# An antibody Fv against a HicA family toxin

The target is a HicA family toxin, part of a bacterial addiction module.

Target sequence: MPSINNISWKLFEKFVVHIGCVFVRQKGSHRMFFKSGLKQPIVIPCHSNKPLMPGVIRNNLKTLGMTPKEFLEIVRYL

Starting Fv: VH: EVQLVQSGAEVKKPGESLKISCKGSGYDFASKWIGWVRQMPGKGLEWMGIIDLDDSDTRYSPSFQGQVTISADKSISTAYLQWSSLKASDTAMYYCARFRIFAGSYKFWGQGTLVTVSS VL: DIQMTQSPSSLSASVGDRVTITCRASQSIGMAVNWYQQKPGKAPKLLIYAIRVLNSGVPSRFSGSGSGTDFTLTISSLQPEDFATYYCQQSFDLPITFGQGTKVEVK

In silico complex, binder last:
Amino acid sequence: MPSINNISWKLFEKFVVHIGCVFVRQKGSHRMFFKSGLKQPIVIPCHSNKPLMPGVIRNNLKTLGMTPKEFLEIVRYL
Amino acid sequence: EVQLVQSGAEVKKPGESLKISCKGSGYDFASKWIGWVRQMPGKGLEWMGIIDLDDSDTRYSPSFQGQVTISADKSISTAYLQWSSLKASDTAMYYCARFRIFAGSYKFWGQGTLVTVSS
Amino acid sequence: DIQMTQSPSSLSASVGDRVTITCRASQSIGMAVNWYQQKPGKAPKLLIYAIRVLNSGVPSRFSGSGSGTDFTLTISSLQPEDFATYYCQQSFDLPITFGQGTKVEVK
Repeated sequence: MPSINNISWKLFEKFVVHIGCVFVRQKGSHRMFFKSGLKQPIVIPCHSNKPLMPGVIRNNLKTLGMTPKEFLEIVRYL
Repeated sequence: EVQLVQSGAEVKKPGESLKISCKGSGYDFASKWIGWVRQMPGKGLEWMGIIDLDDSDTRYSPSFQGQVTISADKSISTAYLQWSSLKASDTAMYYCARFRIFAGSYKFWGQGTLVTVSS
Repeated sequence: DIQMTQSPSSLSASVGDRVTITCRASQSIGMAVNWYQQKPGKAPKLLIYAIRVLNSGVPSRFSGSGSGTDFTLTISSLQPEDFATYYCQQSFDLPITFGQGTKVEVK
């Protein structure tokens, strides 16, 4: 049962790749992805086995033009 | 609730200019991208481009680049589609729709604006 | 540009029939596939996004499936209000492209 409090960086990365984002580079512990139409890259911290902080997820979803509800609906099927 | 209201139907002659509008209302906390979609009589849907109402960042389909102008007026939440010189082949239904970048889907659509270009 | 090829272009069906519409992408597009219904004189209506997620208010008789390049919209038991034209659409990359449409007509 996915929750915004229980999303790993690997799961979030899988998600952005599946919607057409492409890996650009890694800077330190941050992996960066881009897709045509985005205002800024998607930035995913990759240094922890802990779930991503919800604020990180919400900021990236805002860049994607996506609500947390829509995200959780999609993630259930990954 | 997001609503998109388009300007009324247009009957024009070849060579005339035209600017049609798409006014948005309601709350949208995700994005303010508006897309334009053409549908020629009896034909399918064709993506023309998208514009961000907040900063007018505009992306065109290669098929429509240089053929139309997509613009916006943020102060009235309105996107525009504009021709400097209409052709008979521009006769079509034109839809605006709220674009969701992540899925690239169009959830909210205007009612359409029929443009008829004839001599 | 990513091309979306729908089949069939049209089909005749009766109320209660199971209807299957397919869409093939010219390259792998992950989960970036959406489906729309359009009735004459009306704007398209989003049915399904991300291959299989039903949009709010869409009846459960509609389902989506597929992966890679091959995707399917299924109507498990056709209802009178389902006679319409259906479009697939990819959003993996710009330009956004639609399939040519599938008209579902009464038999």

Numbering is sequential along each chain. Binder residues are marked VH or VL, and unmarked residues belong to the target.

The site comprised helical surfaces around His18 and Ile19 and from Glu70 to Tyr77, the loop from Lys35 to Lys39, and the turn after Leu64. At the start, VL covered most of the helical surface, while VH reached Lys39, Leu64, Gly65 and Glu70.

All structures were modelled, so every effect on binding is a prediction rather than a measurement. Each candidate was built on the best design so far, called the baseline, and compared with it.

## 1. VH W33F + VH I101V + VL F92P

VH Trp33 lay against Lys39, VH Ile101 grazed Lys35, Gly37 and Leu64, and VL Phe92 rested on Ile19 and Gly20. With these changes, predicted binding moved sharply downward, and the baseline stood.

The candidate had no reliable pose. Every replacement was smaller, and proline also constrains the backbone, but the loss could not be assigned to one change.

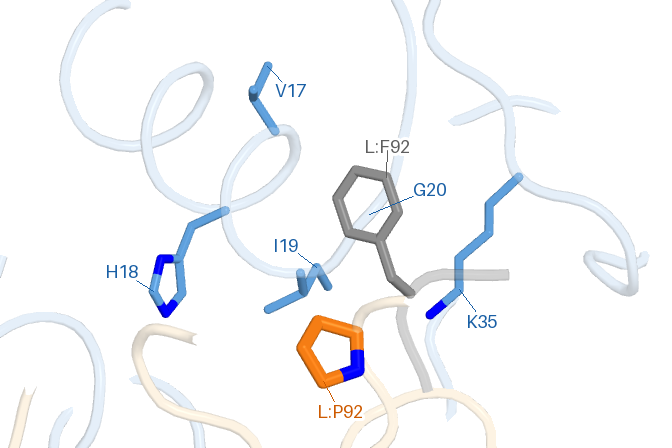
VL F92P is shown near Ile19, Gly20 and Lys35, with the old side chain gray, the new one orange and target residues blue. Each close-up shows one of several predicted models, with close polar atoms joined by dashes; the text goes by what most predictions agree on, which may be fewer bonds.

## 2. VL Y49H

VL Tyr49, a framework residue, leaned on Ile74. Predicted binding after Y49H deteriorated, and the change was dropped.

The complex could not be modelled with confidence. Histidine is shorter and more polar than tyrosine, and may have covered Ile74 less well while offering nothing in exchange.

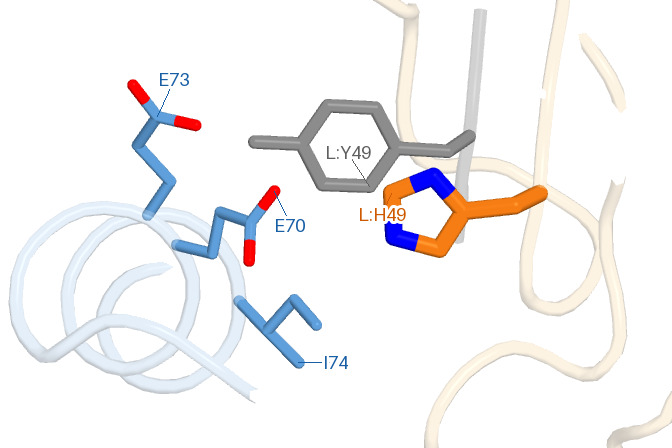
VL Y49H is shown beside Glu70, Glu73 and Ile74.

## 3. VH F102V

VH Phe102, in CDR-H3, touched Leu64 and shared a backbone hydrogen bond with it. The F102V change seemed to help predicted binding, and it entered the baseline.

VH Val102 lost that bond but contacted Ile19, Lys35, Leu38 and Leu64, and its backbone bonded to Lys35. The compact, branched side chain probably let the loop settle among nonpolar groups that the ring had not reached.

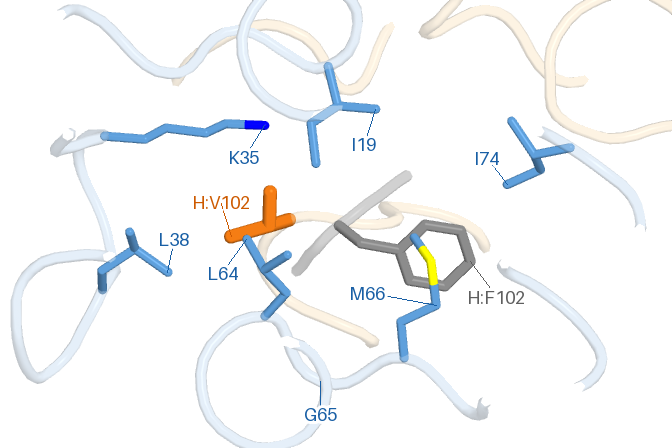
VH F102V is shown among Ile19, Lys35, Leu38 and Leu64.

## 4. VH D57E + VL F92E + VL L94Q

VH Asp57 lay against Lys39, and VL Leu94 brushed Ser36 and Gly37. VL Phe92 covered Ile19 and Gly20, with a backbone hydrogen bond to Lys35. The computed effect on binding was a large reduction, and the baseline was kept.

No dependable pose emerged. A carboxylate beside Ile19 would be costly to bury, which makes F92E a plausible cause, although the other changes may have contributed.

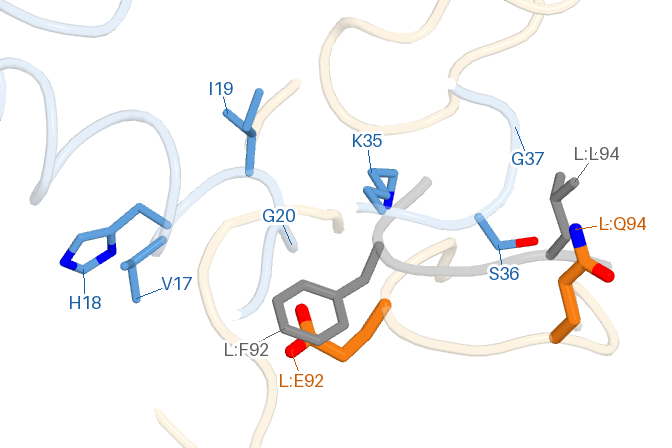
VL F92E + VL L94Q are shown near Ile19, Gly20, Ser36 and Gly37.

## 5. VH D52W + VH I101S + VH V102D

VH Asp52 formed a salt bridge with Lys39, VH Ile101 touched Gly37, and VH Val102 sat among Ile19, Lys35, Leu38 and Leu64. With these changes, the binder was predicted to hold the target far less firmly, and none was retained.

Its placement was uncertain. Polar side chains in CDR-H3 probably suited the nonpolar patch poorly, but their effect could not be separated from that of the bulky tryptophan.

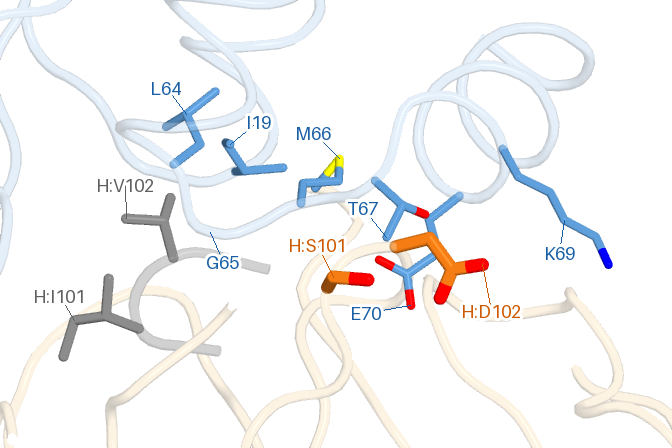
VH V102D + VH I101S are laid onto the earlier design's pose, near Ile19, Leu64 and Met66.

## 6. VH A30T + VH D52F + VL M31I

VH Ala30 touched Gly65, and VH Asp52 paired with Lys39. VL Met31 contacted His18, Ile19, Ile74 and Leu78, and bonded to His18 backbone to backbone. The predicted verdict for binding was improvement, and this candidate became the baseline.

VH Thr30 gained a backbone hydrogen bond with Gly65 and reached Met66 and Thr67. VH Phe52 lay along Lys39, whose methylene chain offers a nonpolar surface. VL Ile31 kept its predecessor's contacts except Ile74. No change could be credited alone, but the salt bridge from VH Asp52 was evidently dispensable in this combination.

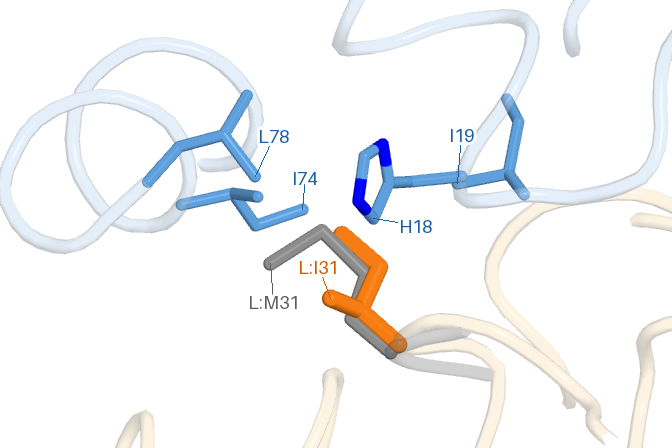
VL M31I is shown with His18, Ile19, Ile74 and Leu78.

## 7. VH R100L

VH Arg100 formed a salt bridge with Glu70. Predicted binding showed no clear movement in either direction, so the arginine stayed.

VH Leu100 only skimmed Gly65, Met66 and Glu70, and VH Thr30 lost touch with Thr67. The ion pair apparently added little, perhaps because its attraction barely repaid the cost of shedding water.

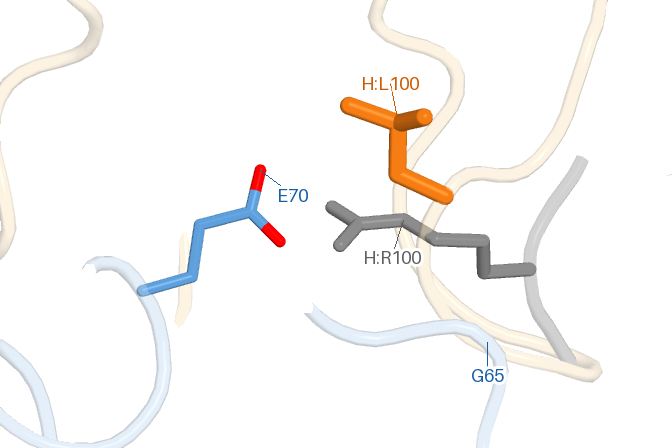
VH R100L is shown near Gly65 and Glu70, with the old binder laid onto the new pose.

## 8. VH F52V + VL A32G + VL F92Y

VH Phe52 lay along Lys39, VL Ala32 lightly touched His18 and Ile19, and VL Phe92 covered Ile19 and Gly20. Predicted binding deteriorated greatly, and the baseline was unchanged.

VH Val52 still met Lys39, while VL Gly32 grazed only His18. VL Tyr92 kept the ring contacts but lost the backbone bond to Lys35. Contacts also disappeared between VH Thr30 and Thr67, VH Trp33 and Lys39, and VL Ile31 and Leu78. This suggested a general loosening, with no single identifiable cause.

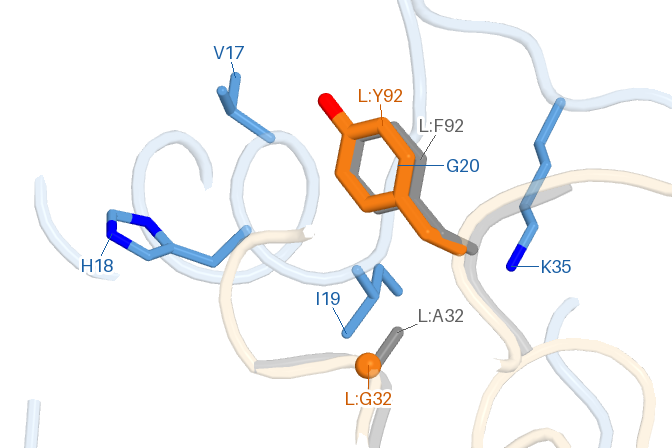
VL F92Y + VL A32G are shown near His18, Ile19, Gly20 and Lys35.

## 9. VL L94K

VL Leu94 rested against Ser36. The L94K change seemed to hurt predicted binding and was set aside.

VL Lys94 also touched Ser36, so the contacts did not explain the loss. A positive charge may have been unwelcome near a loop bearing Lys35 and Lys39.

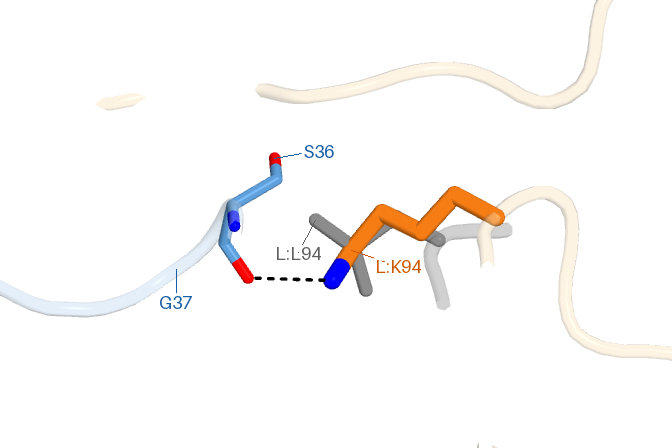
VL L94K is shown beside Ser36 and Gly37.

## 10. VH T30N

VH Thr30 contacted Gly65, Met66 and Thr67, with a backbone hydrogen bond to Gly65. Judged against the baseline, the computed effect of T30N on binding was about neutral, and threonine was retained.

VH Asn30 lost the bond and touched only Gly65. The wider contacts of threonine therefore appeared to contribute little.

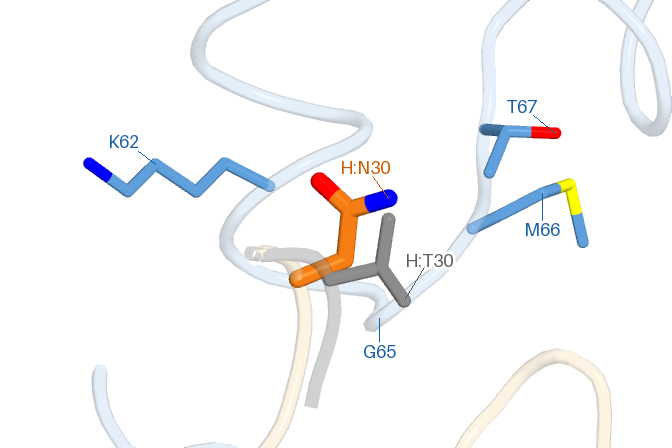
VH T30N is shown near Gly65, Met66 and Thr67.

## 11. VL F92S

VL Phe92 covered Ile19 and Gly20 and bonded through its backbone to Lys35. With F92S, the binder was predicted to hold the target much less firmly, so phenylalanine remained.

No trustworthy pose was obtained. Glycine leaves room for a flat ring to approach the target's backbone, and serine could hardly fill that space. This isolated change supported the suspicion that losing VL Phe92 had contributed in candidates 1, 4 and 8, although even tyrosine's ring had not preserved the last of these.

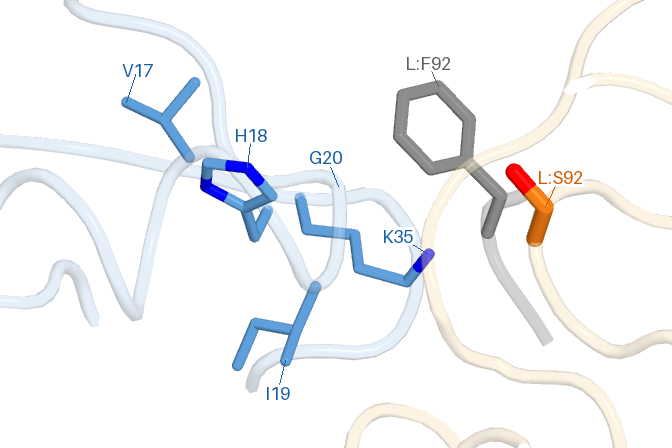
VL F92S is shown near Ile19, Gly20 and Lys35.

## 12. VL Y49R

VL Tyr49 now lay against both Glu70 and Ile74. The predicted verdict for binding was essentially no change, and the baseline kept its tyrosine.

VL Arg49 exchanged those contacts for a salt bridge with Glu73. VL Ile31 gained Phe15, while VH Thr30 lost Thr67 and VH Trp33 lost Lys39. The long, charged side chain may have supplied compensation that the shorter histidine of candidate 2 could not.

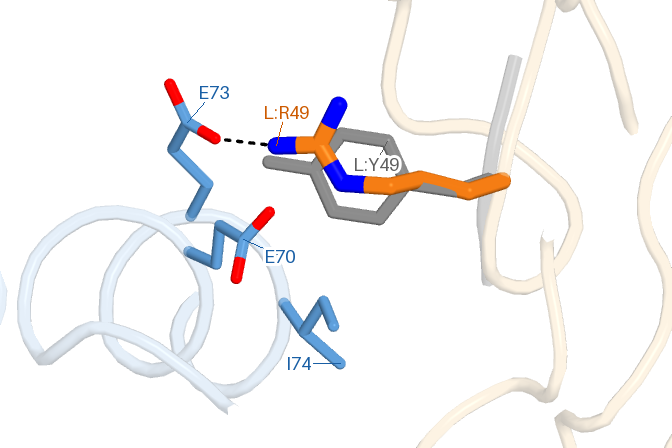
VL Y49R is shown with Glu70, Glu73 and Ile74.

## 13. VH W33N + VH I101Q + VH Y106T

VH Trp33 contacted Gly37 and Lys39, VH Ile101 touched Gly37, and VH Tyr106 had no steady target contact. The direction of predicted binding was steeply downward, and the changes were discarded.

The model gave no convincing arrangement. Amides may have been poor substitutes for the nonpolar cover over Gly37, though an indirect effect of Y106T on CDR-H3 was also possible.

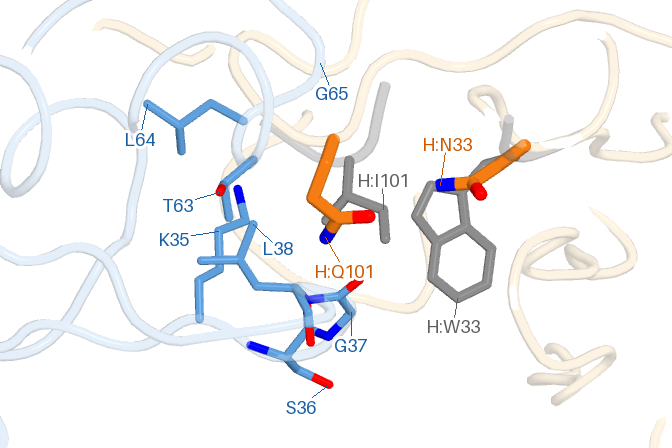
VH I101Q + VH W33N are laid onto the earlier design's pose, near Lys35, Gly37 and Leu38.

## 14. VL G30L

VL Gly30 made only glancing contact with His18. Predicted binding after G30L deteriorated, and glycine was kept.

VL Leu30 reached Val17 and His18, while VH Thr30 lost Thr67. These contacts did not readily account for the decline. Glycine may have allowed a CDR-L1 conformation that leucine strained.

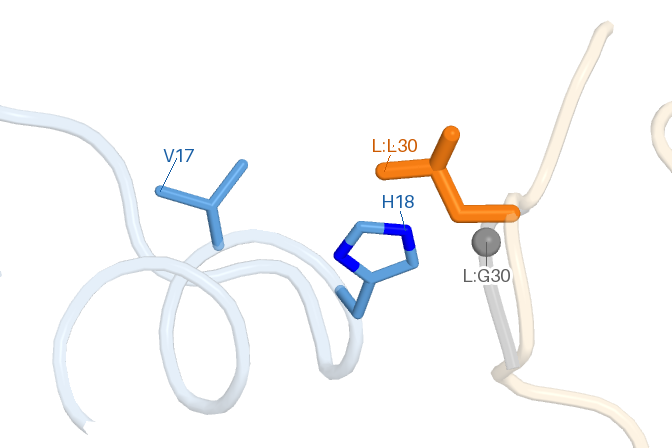
VL G30L is shown beside Val17 and His18.

## 15. VH A103V

VH Ala103 just reached Met66. The A103V change seemed to help predicted binding and was carried forward.

VH Val103 lightly touched Ile19, Met66 and Ile74, and VH Thr30 again lost Thr67. The added methyl groups may have filled a small nonpolar gap, although such faint contacts offered only a partial explanation.

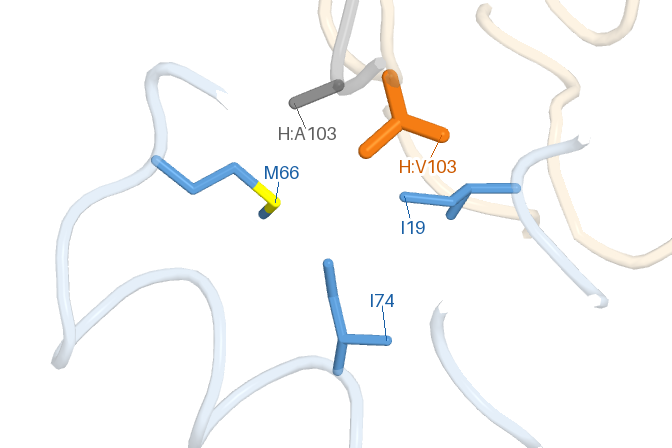
VH A103V is shown among Ile19, Met66 and Ile74.

## What the target wants from a binder

The best design was candidate 15, carrying VH A30T + VH D52F + VH F102V + VH A103V + VL M31I. Its interface was modelled with confidence, and its predicted binding was far better than at the start.

Final Fv: VH: EVQLVQSGAEVKKPGESLKISCKGSGYDFTSKWIGWVRQMPGKGLEWMGIIFLDDSDTRYSPSFQGQVTISADKSISTAYLQWSSLKASDTAMYYCARFRIVVGSYKFWGQGTLVTVSS VL: DIQMTQSPSSLSASVGDRVTITCRASQSIGIAVNWYQQKPGKAPKLLIYAIRVLNSGVPSRFSGSGSGTDFTLTISSLQPEDFATYYCQQSFDLPITFGQGTKVEVK

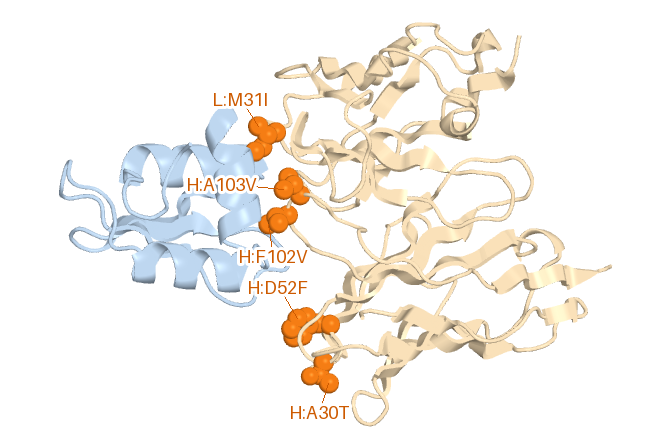
The final complex is shown with the target pale blue, the binder pale orange and side chains that differ from the start as orange spheres.

The predictions favored nonpolar cover around Ile19: phenylalanine at VL 92, and compact valines at VH 102 and 103 facing the patch that includes Met66. VL Ile31, Tyr49, Ala50 and Val53 covered the adjoining helical surface. Backbone hydrogen bonds ran from VL Ile31 to His18, and from VL Ser91 and Phe92 to Lys35.

On the target loop, the favored design placed VH Trp33 and Ile101 over Gly37, and met Lys39 with the ring of VH Phe52 and the charges of VH Asp55 and Asp57. These assignments were less certain, because none was tested alone. VH 30 and VH 100 each tolerated a substitution, and VL 49 accepted arginine.

The predictions argued against serine at VL 92, histidine at VL 49, lysine at VL 94 and leucine in place of VL Gly30. More tentatively, they disfavored polar side chains at VH 33, 101 and 102.